Swapping residues in a nanobody against a Drosophila EF-hand protein

The target is Drosophila EF-hand calcium-binding domain-containing protein 2, isoform X3, or possibly one domain of it.

Target sequence: MEVGVTLNNELETQIAEAFCIFDTHGDKYIDTRNVGHVLRFLGCVPSEKEVQEVIKATESVSYSGESHLTKFVTHVSQLLMDRHYYPQNGTSLDRKAFRGL

Starting nanobody, numbered sequentially along its chain: QVQLQESGGGLVQTGGSLRLSCKASGRLSSIRAFAWSRQAPGKQREFVASIFSSSGSAYYSGSVKGRFTVSRDNAKETVYLQMNDLKPEDSAVYYCAAGRFLVALMRGGGPAYWGRGTQVTVSS

Every structure and outcome here is a computed prediction, and none has been measured in an assay.

The first variant makes two swaps in the nanobody's CDR3, F101→S and G109→N, and its predicted outcome against the starting sequence is a large loss. F101 lies against target Q14, F41 and L42, while G109 forms a backbone hydrogen bond with target G43. The variant cannot be placed reliably. Serine could leave the hydrophobic patch uncovered, or asparagine could crowd the backbone contact. The starting design remains the parent sequence, to which new swaps are applied.

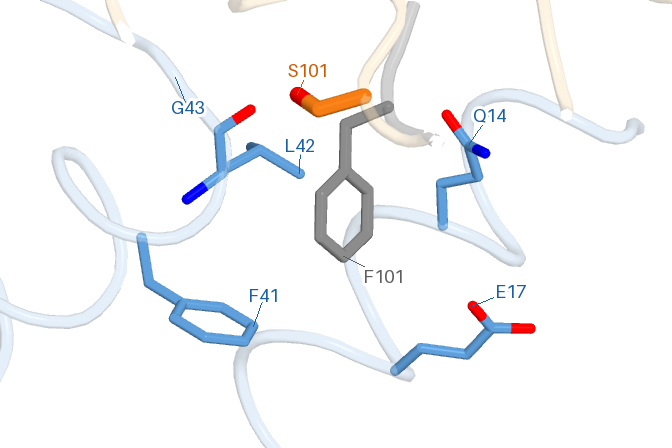
F101→S laid onto the parent's pose near target Q14, F41 and L42, with the old side chain gray, the new one orange and target residues blue. Dashes in these pictures mark polar contacts in a single prediction; a bond that most other predictions lack is treated as absent in the text.

Against the parent sequence, G109→V alone likely loses on binding by a wide margin. No dependable pose emerges, so the swap is dropped. Glycine lets two backbones approach closely, and a branched side chain may obstruct the hydrogen bond to target G43 in this setting.

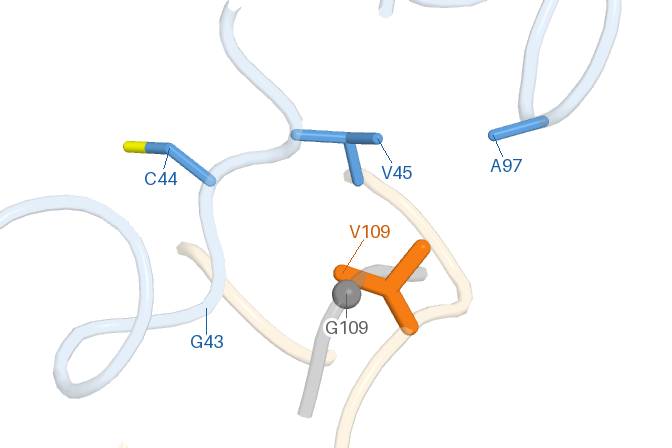
G109→V laid onto the parent's pose beside target G43, C44 and V45.

By the model's reckoning, the R32→G variant, changed in CDR1, is a stronger binder than the parent sequence. R32 only grazes target E10 and Q14, whereas G32 hydrogen-bonds to Q14 through its backbone. As the nanobody resettles, its R100 gains a salt bridge with target E17, its F101 reaches target A18, and its S54 bonds to target E10 by backbone instead of side chain. Nanobody Y59 leaves target M81. Removing a long, little-used side chain seems to allow a closer fit, and G32 is carried forward.

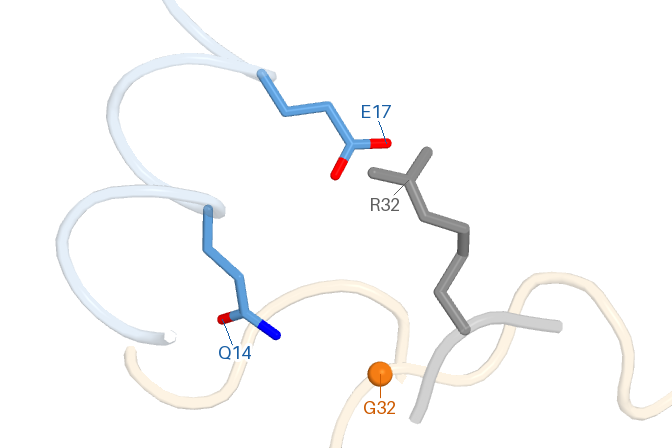
R32→G near target Q14 and E17.

The variant with G32→R and, in CDR3, L105→I is one to drop: it is predicted to bind much worse and has no reliable pose. Restoring arginine undoes the previous gain, but the starting design could be placed with R32. That casts suspicion on I105 too, although L105 has no steady target contact to explain why.

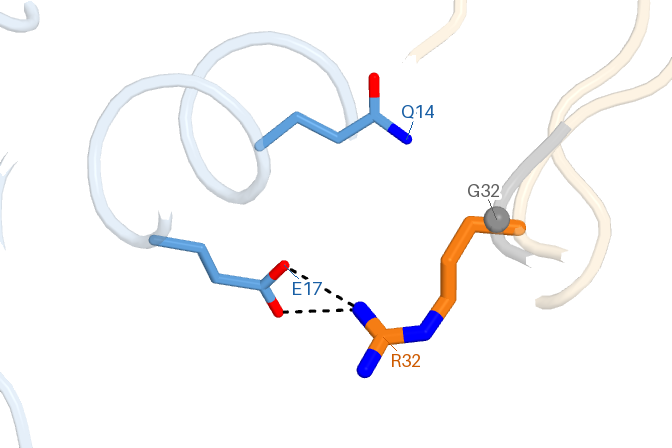
G32→R near target Q14 and E17.

Against the parent sequence, the CDR3 variant R100→S with G110→P loses heavily on predicted affinity. R100 pairs with target E17 and bonds to Q14 through its backbone, while G110 just brushes target G43. The variant finds no settled position. Serine cannot form a salt bridge and proline restricts the loop, so either might be responsible.

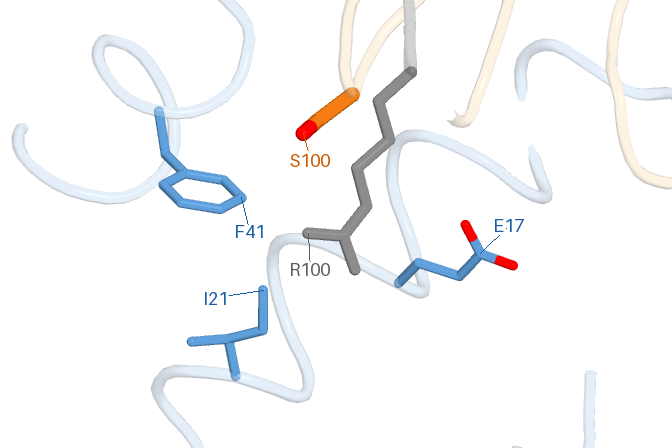
R100→S near target E17, I21 and F41.

For F101→W with G109→L, the computed outcome is a large loss. F101 sits among target Q14, E17, A18, F41 and L42, and G109 bonds to the backbone of target G43. Both replacements add bulk at close contacts, which may be why no credible complex results.

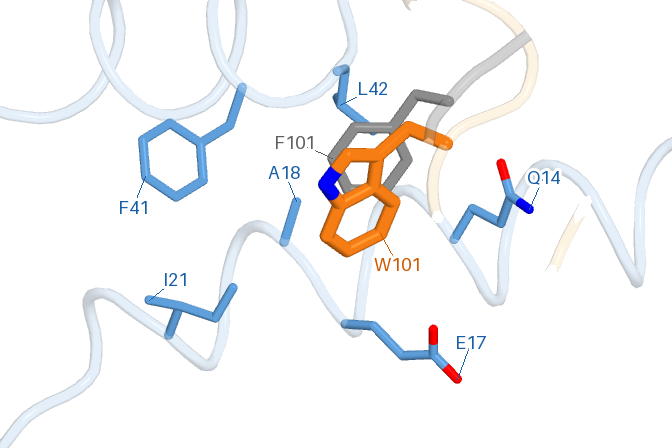
F101→W near target Q14, A18, F41 and L42.

Y59→W in CDR2 with L102→I in CDR3 likely wins on binding. Y59 rests against target Y85 and Y86, but in the adjusted pose W59 meets target L11, a suitable partner for a broad, mostly nonpolar ring. I102 retains the backbone hydrogen bond that L102 makes to target Q14. The visible change is at 59, though the credit cannot be divided. Both swaps enter the parent sequence.

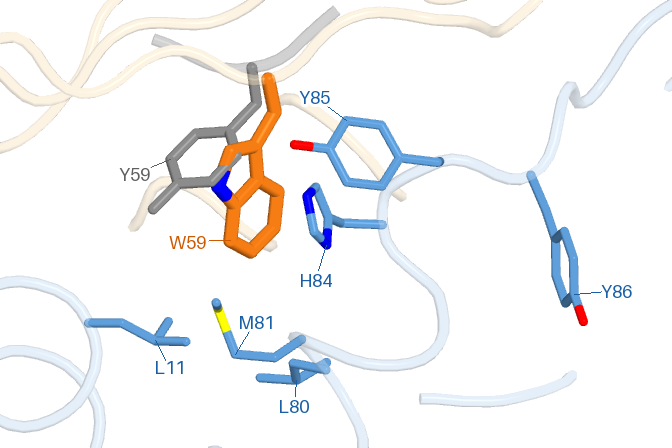
Y59→W among target L11, H84, Y85 and Y86.

G109→V, tried on this updated parent sequence, is by the model's reckoning a much weaker binder. Valine leans against target G43, replacing the backbone hydrogen bond, and the nanobody moves. Its framework F47 gains target L93 and its R107 bonds to the backbone of target G100, but its V103 loses target L42 and C44. The new contacts apparently fail to compensate, and G109 stays.

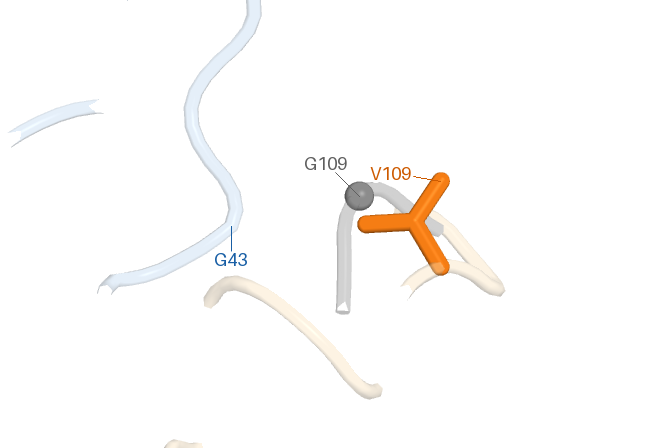
G109→V beside target G43, with the old binder laid onto the new pose.

The variant with S53→A in CDR2 and R107→N in CDR3 brings no predicted gain and no loss. Either residue at 53 only skims target E10. R107 hydrogen-bonds to the backbone of target L101, whereas the shorter N107 bonds to the backbones of target G43 and F98 and lies against F98. Nanobody V103 slips away from target L42 and L80, perhaps offsetting this. The parent sequence is unchanged.

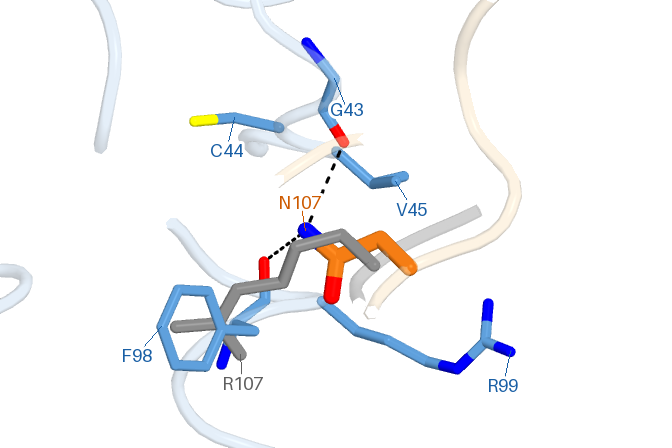
R107→N near target G43, V45 and F98, with the old binder laid onto the new pose.

The F101→N and R107→Q variant loses by a wide margin on predicted affinity, and its placement is uncertain. Asparagine puts a small polar group where the ring meets target Q14, A18, F41 and L42. Glutamine may also fall short of the target L101 backbone. Since the previous variant tolerates losing R107, the missing ring is the likelier cause.

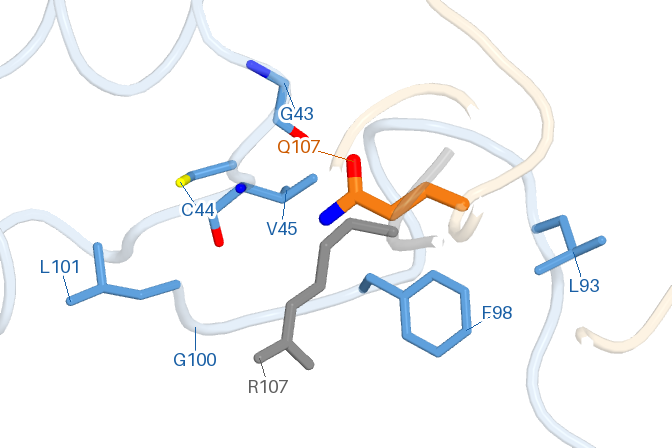
R107→Q laid onto the parent's pose near target G43, F98 and L101.

For V103→N with M106→H, both in CDR3, the modelled outcome is a large loss. V103 nestles among target L42, G43, C44 and L80. The variant docks differently, with N103 only brushing target V5 and L7, and neither residue at 106 makes steady contact. An amide probably suits that largely nonpolar pocket poorly, though H106 could contribute.

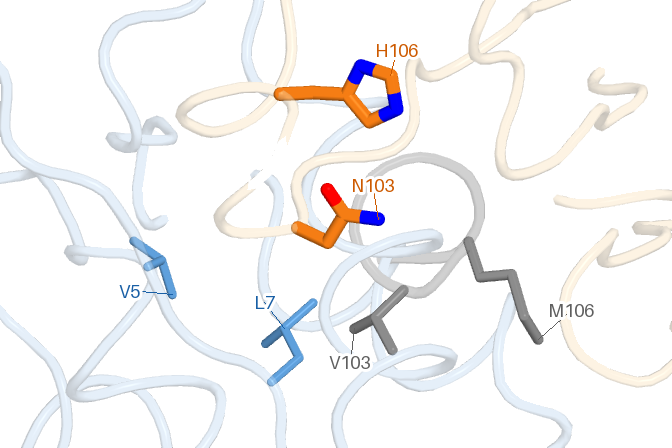
V103→N and M106→H, with target V5 and L7 drawn and the old binder laid onto the new pose.

S55→K in CDR2 with V103→N likely loses badly on binding, and it yields no trustworthy pose. S55 bonds to target E10 through both backbone and side chain. Lysine might complement that acid, but any such benefit is hidden here. Two large losses now share N103, strengthening the inference that the pocket by target L42 and L80 favors a hydrophobic residue.

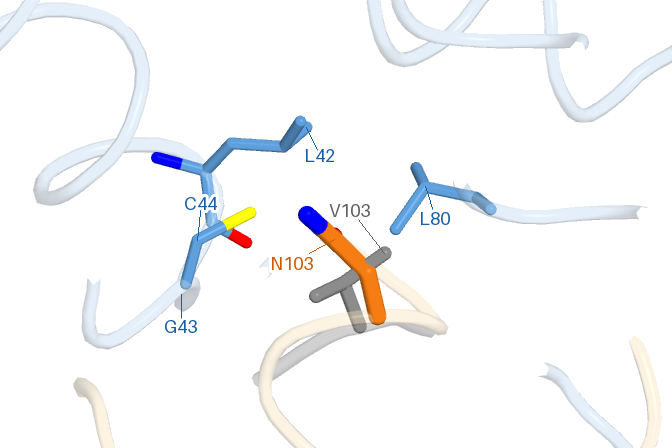
V103→N laid onto the parent's pose among target L42, G43, C44 and L80.

By the model's reckoning, the CDR2 variant S53→H with W59→L is about as good a binder as the parent sequence. Histidine, like serine, makes only glancing contact with target E10. L59 meets target Y85 in place of the tryptophan's L11, suggesting that this position has more than one usable nonpolar surface. Neither swap is kept.

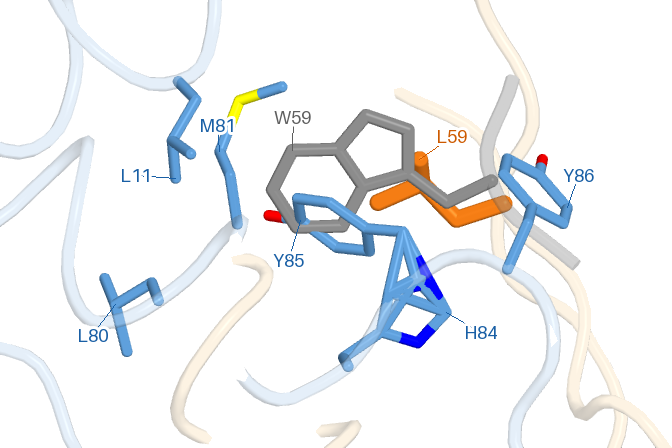
W59→L among target L11, H84, Y85 and Y86.

The R107→T and G110→F variant offers no computed gain or loss. In a slightly different position, T107 bonds to the backbone of target G43 instead of L101, so one hydrogen bond seems to stand in for another. F110 only grazes target F41, much as glycine grazes G43, leaving the ring little to contribute. The parent sequence stands.

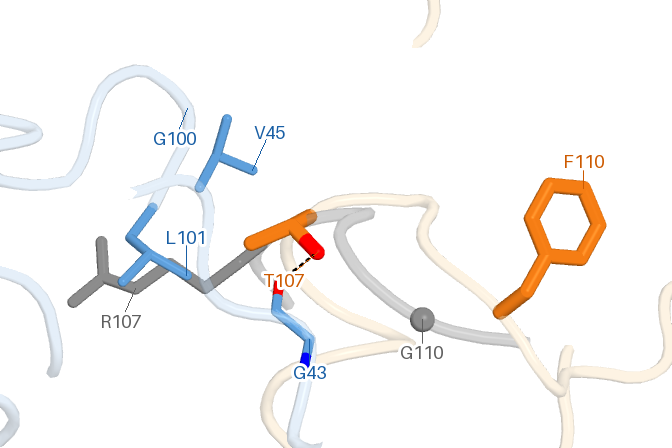
R107→T and G110→F near target G43, V45 and L101, with the old binder laid onto the new pose.

The variant with A33→L in CDR1 and F101→Y loses heavily on predicted affinity and cannot be placed with confidence. Tyrosine keeps the ring but adds a hydroxyl, which may be unwelcome near target A18, F41 and L42. A33 has no steady target contact, yet a larger residue there could disturb the nanobody's own loops.

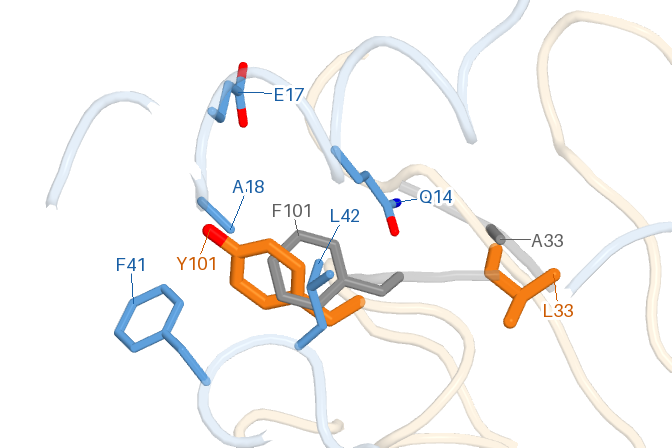
F101→Y and A33→L near target Q14, A18, F41 and L42.

For F52→Y with W59→Y, both in CDR2, the predicted outcome is a large loss. F52 covers target E10, L11 and Q14. Y52 keeps E10 and Q14 but trades nonpolar contact with L11 for a hydrogen bond to its backbone, while Y59 leaves L11 for target T91. As the nanobody shifts, its G32 and S54 lose their backbone bonds to target Q14 and E10, and its V103 loses target C44. One new bond apparently cannot repay this disruption.

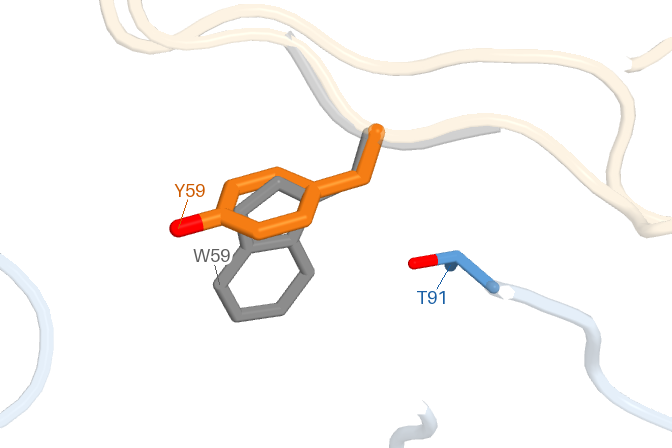
W59→Y beside target T91, with the old binder laid onto the new pose.

Against the parent sequence, R107→N with G109→V likely wins on binding. N107 exchanges the arginine's bond to target L101 for one to the G43 backbone, and it lies against target V45 and F98. V109 rests on G43 without glycine's hydrogen bond, and nanobody V103 gives up target L42 and L80. V109 alone is a large predicted loss on this same parent, and N107 with A53 only ties, so the swaps appear to depend on each other. Asparagine may supply the bond to G43 that valine forfeits. Both are carried forward.

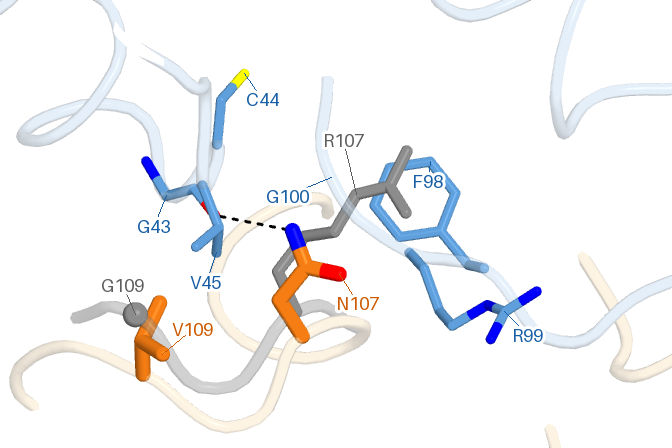
R107→N and G109→V near target G43, V45 and F98, with the old binder laid onto the new pose.

By the model's reckoning, the R100→K variant is a weaker binder than the new parent sequence. Lysine preserves the charge and the backbone bond to target Q14. Elsewhere, nanobody G32 and S54 lose their backbone bonds to target Q14 and E10, and N107 loses target V45. Arginine's broader side chain may help hold the loops in place, so it stays.

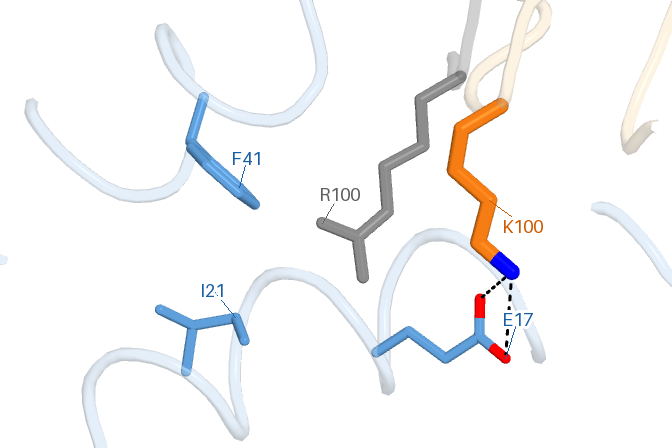
R100→K near target E17, I21 and F41.

The S55→Y variant shows no predicted gain and no loss. Tyrosine keeps the backbone bond to target E10 but loses the side-chain bond, and neighboring nanobody S54 gains one to E10. That handover may explain the tie, and S55 is retained.

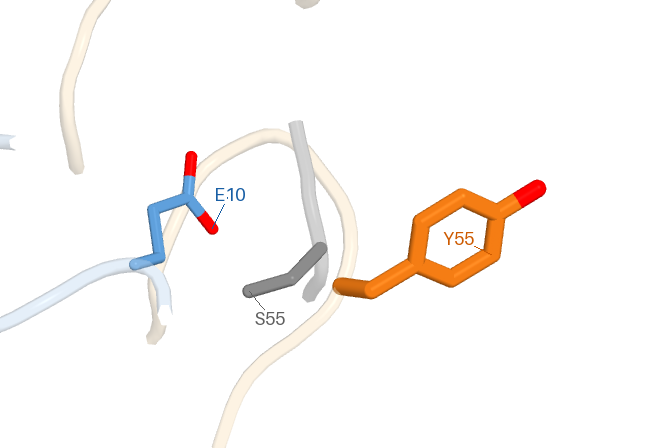
S55→Y beside target E10.

The best design overall carries R32→G, Y59→W, L102→I, R107→N and G109→V. It is predicted to bind far better than the start, with a confidently modelled interface.

Final sequence: QVQLQESGGGLVQTGGSLRLSCKASGRLSSIGAFAWSRQAPGKQREFVASIFSSSGSAWYSGSVKGRFTVSRDNAKETVYLQMNDLKPEDSAVYYCAAGRFIVALMNGVGPAYWGRGTQVTVSS

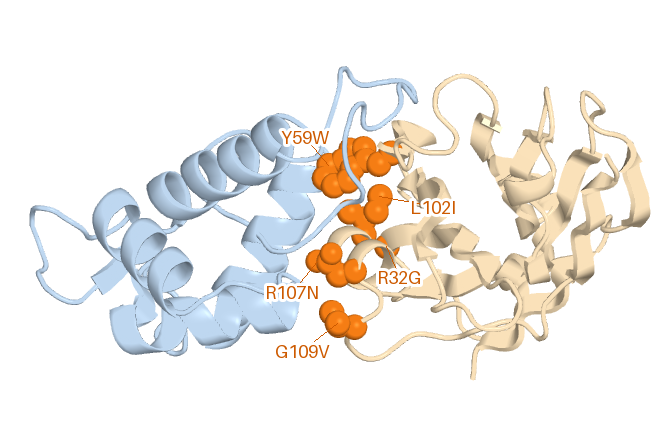
The whole final complex, with the target pale blue, the nanobody pale orange and the side chains that differ from the start as orange spheres.

Against this target, the predictions favor a nanobody that combines backbone hydrogen bonds with well-fitted hydrophobic side chains. Target Q14 bonds to the backbones of nanobody G32, R100 and I102, target E10 to nanobody S54 and S55, and target L42 to the backbone of nanobody A104. Glycine is preferred to arginine at 32, and arginine to lysine at 100. Nanobody F101 covers target A18, F41 and L42, F52 and W59 cover target L11, and V103 meets target G43, C44 and F98. At the target's G43 loop, the favored arrangement pairs a short hydrogen-bonding residue, N107, with V109. Nanobody M106 also touches target F98, and framework G62 and K65 reach target L93 and S92.

The predictions argue against replacing F101, adding a hydroxyl at 52 or putting a polar amide at 103, although each of those changes is seen only alongside a second swap. They also disfavor enlarging 109 while R107 remains. Positions 53 and 55 look more forgiving, and 59 seems to accept leucine as well as tryptophan. Above all, they favor side chains that fit without pulling the nanobody's backbone away from target E10 and Q14.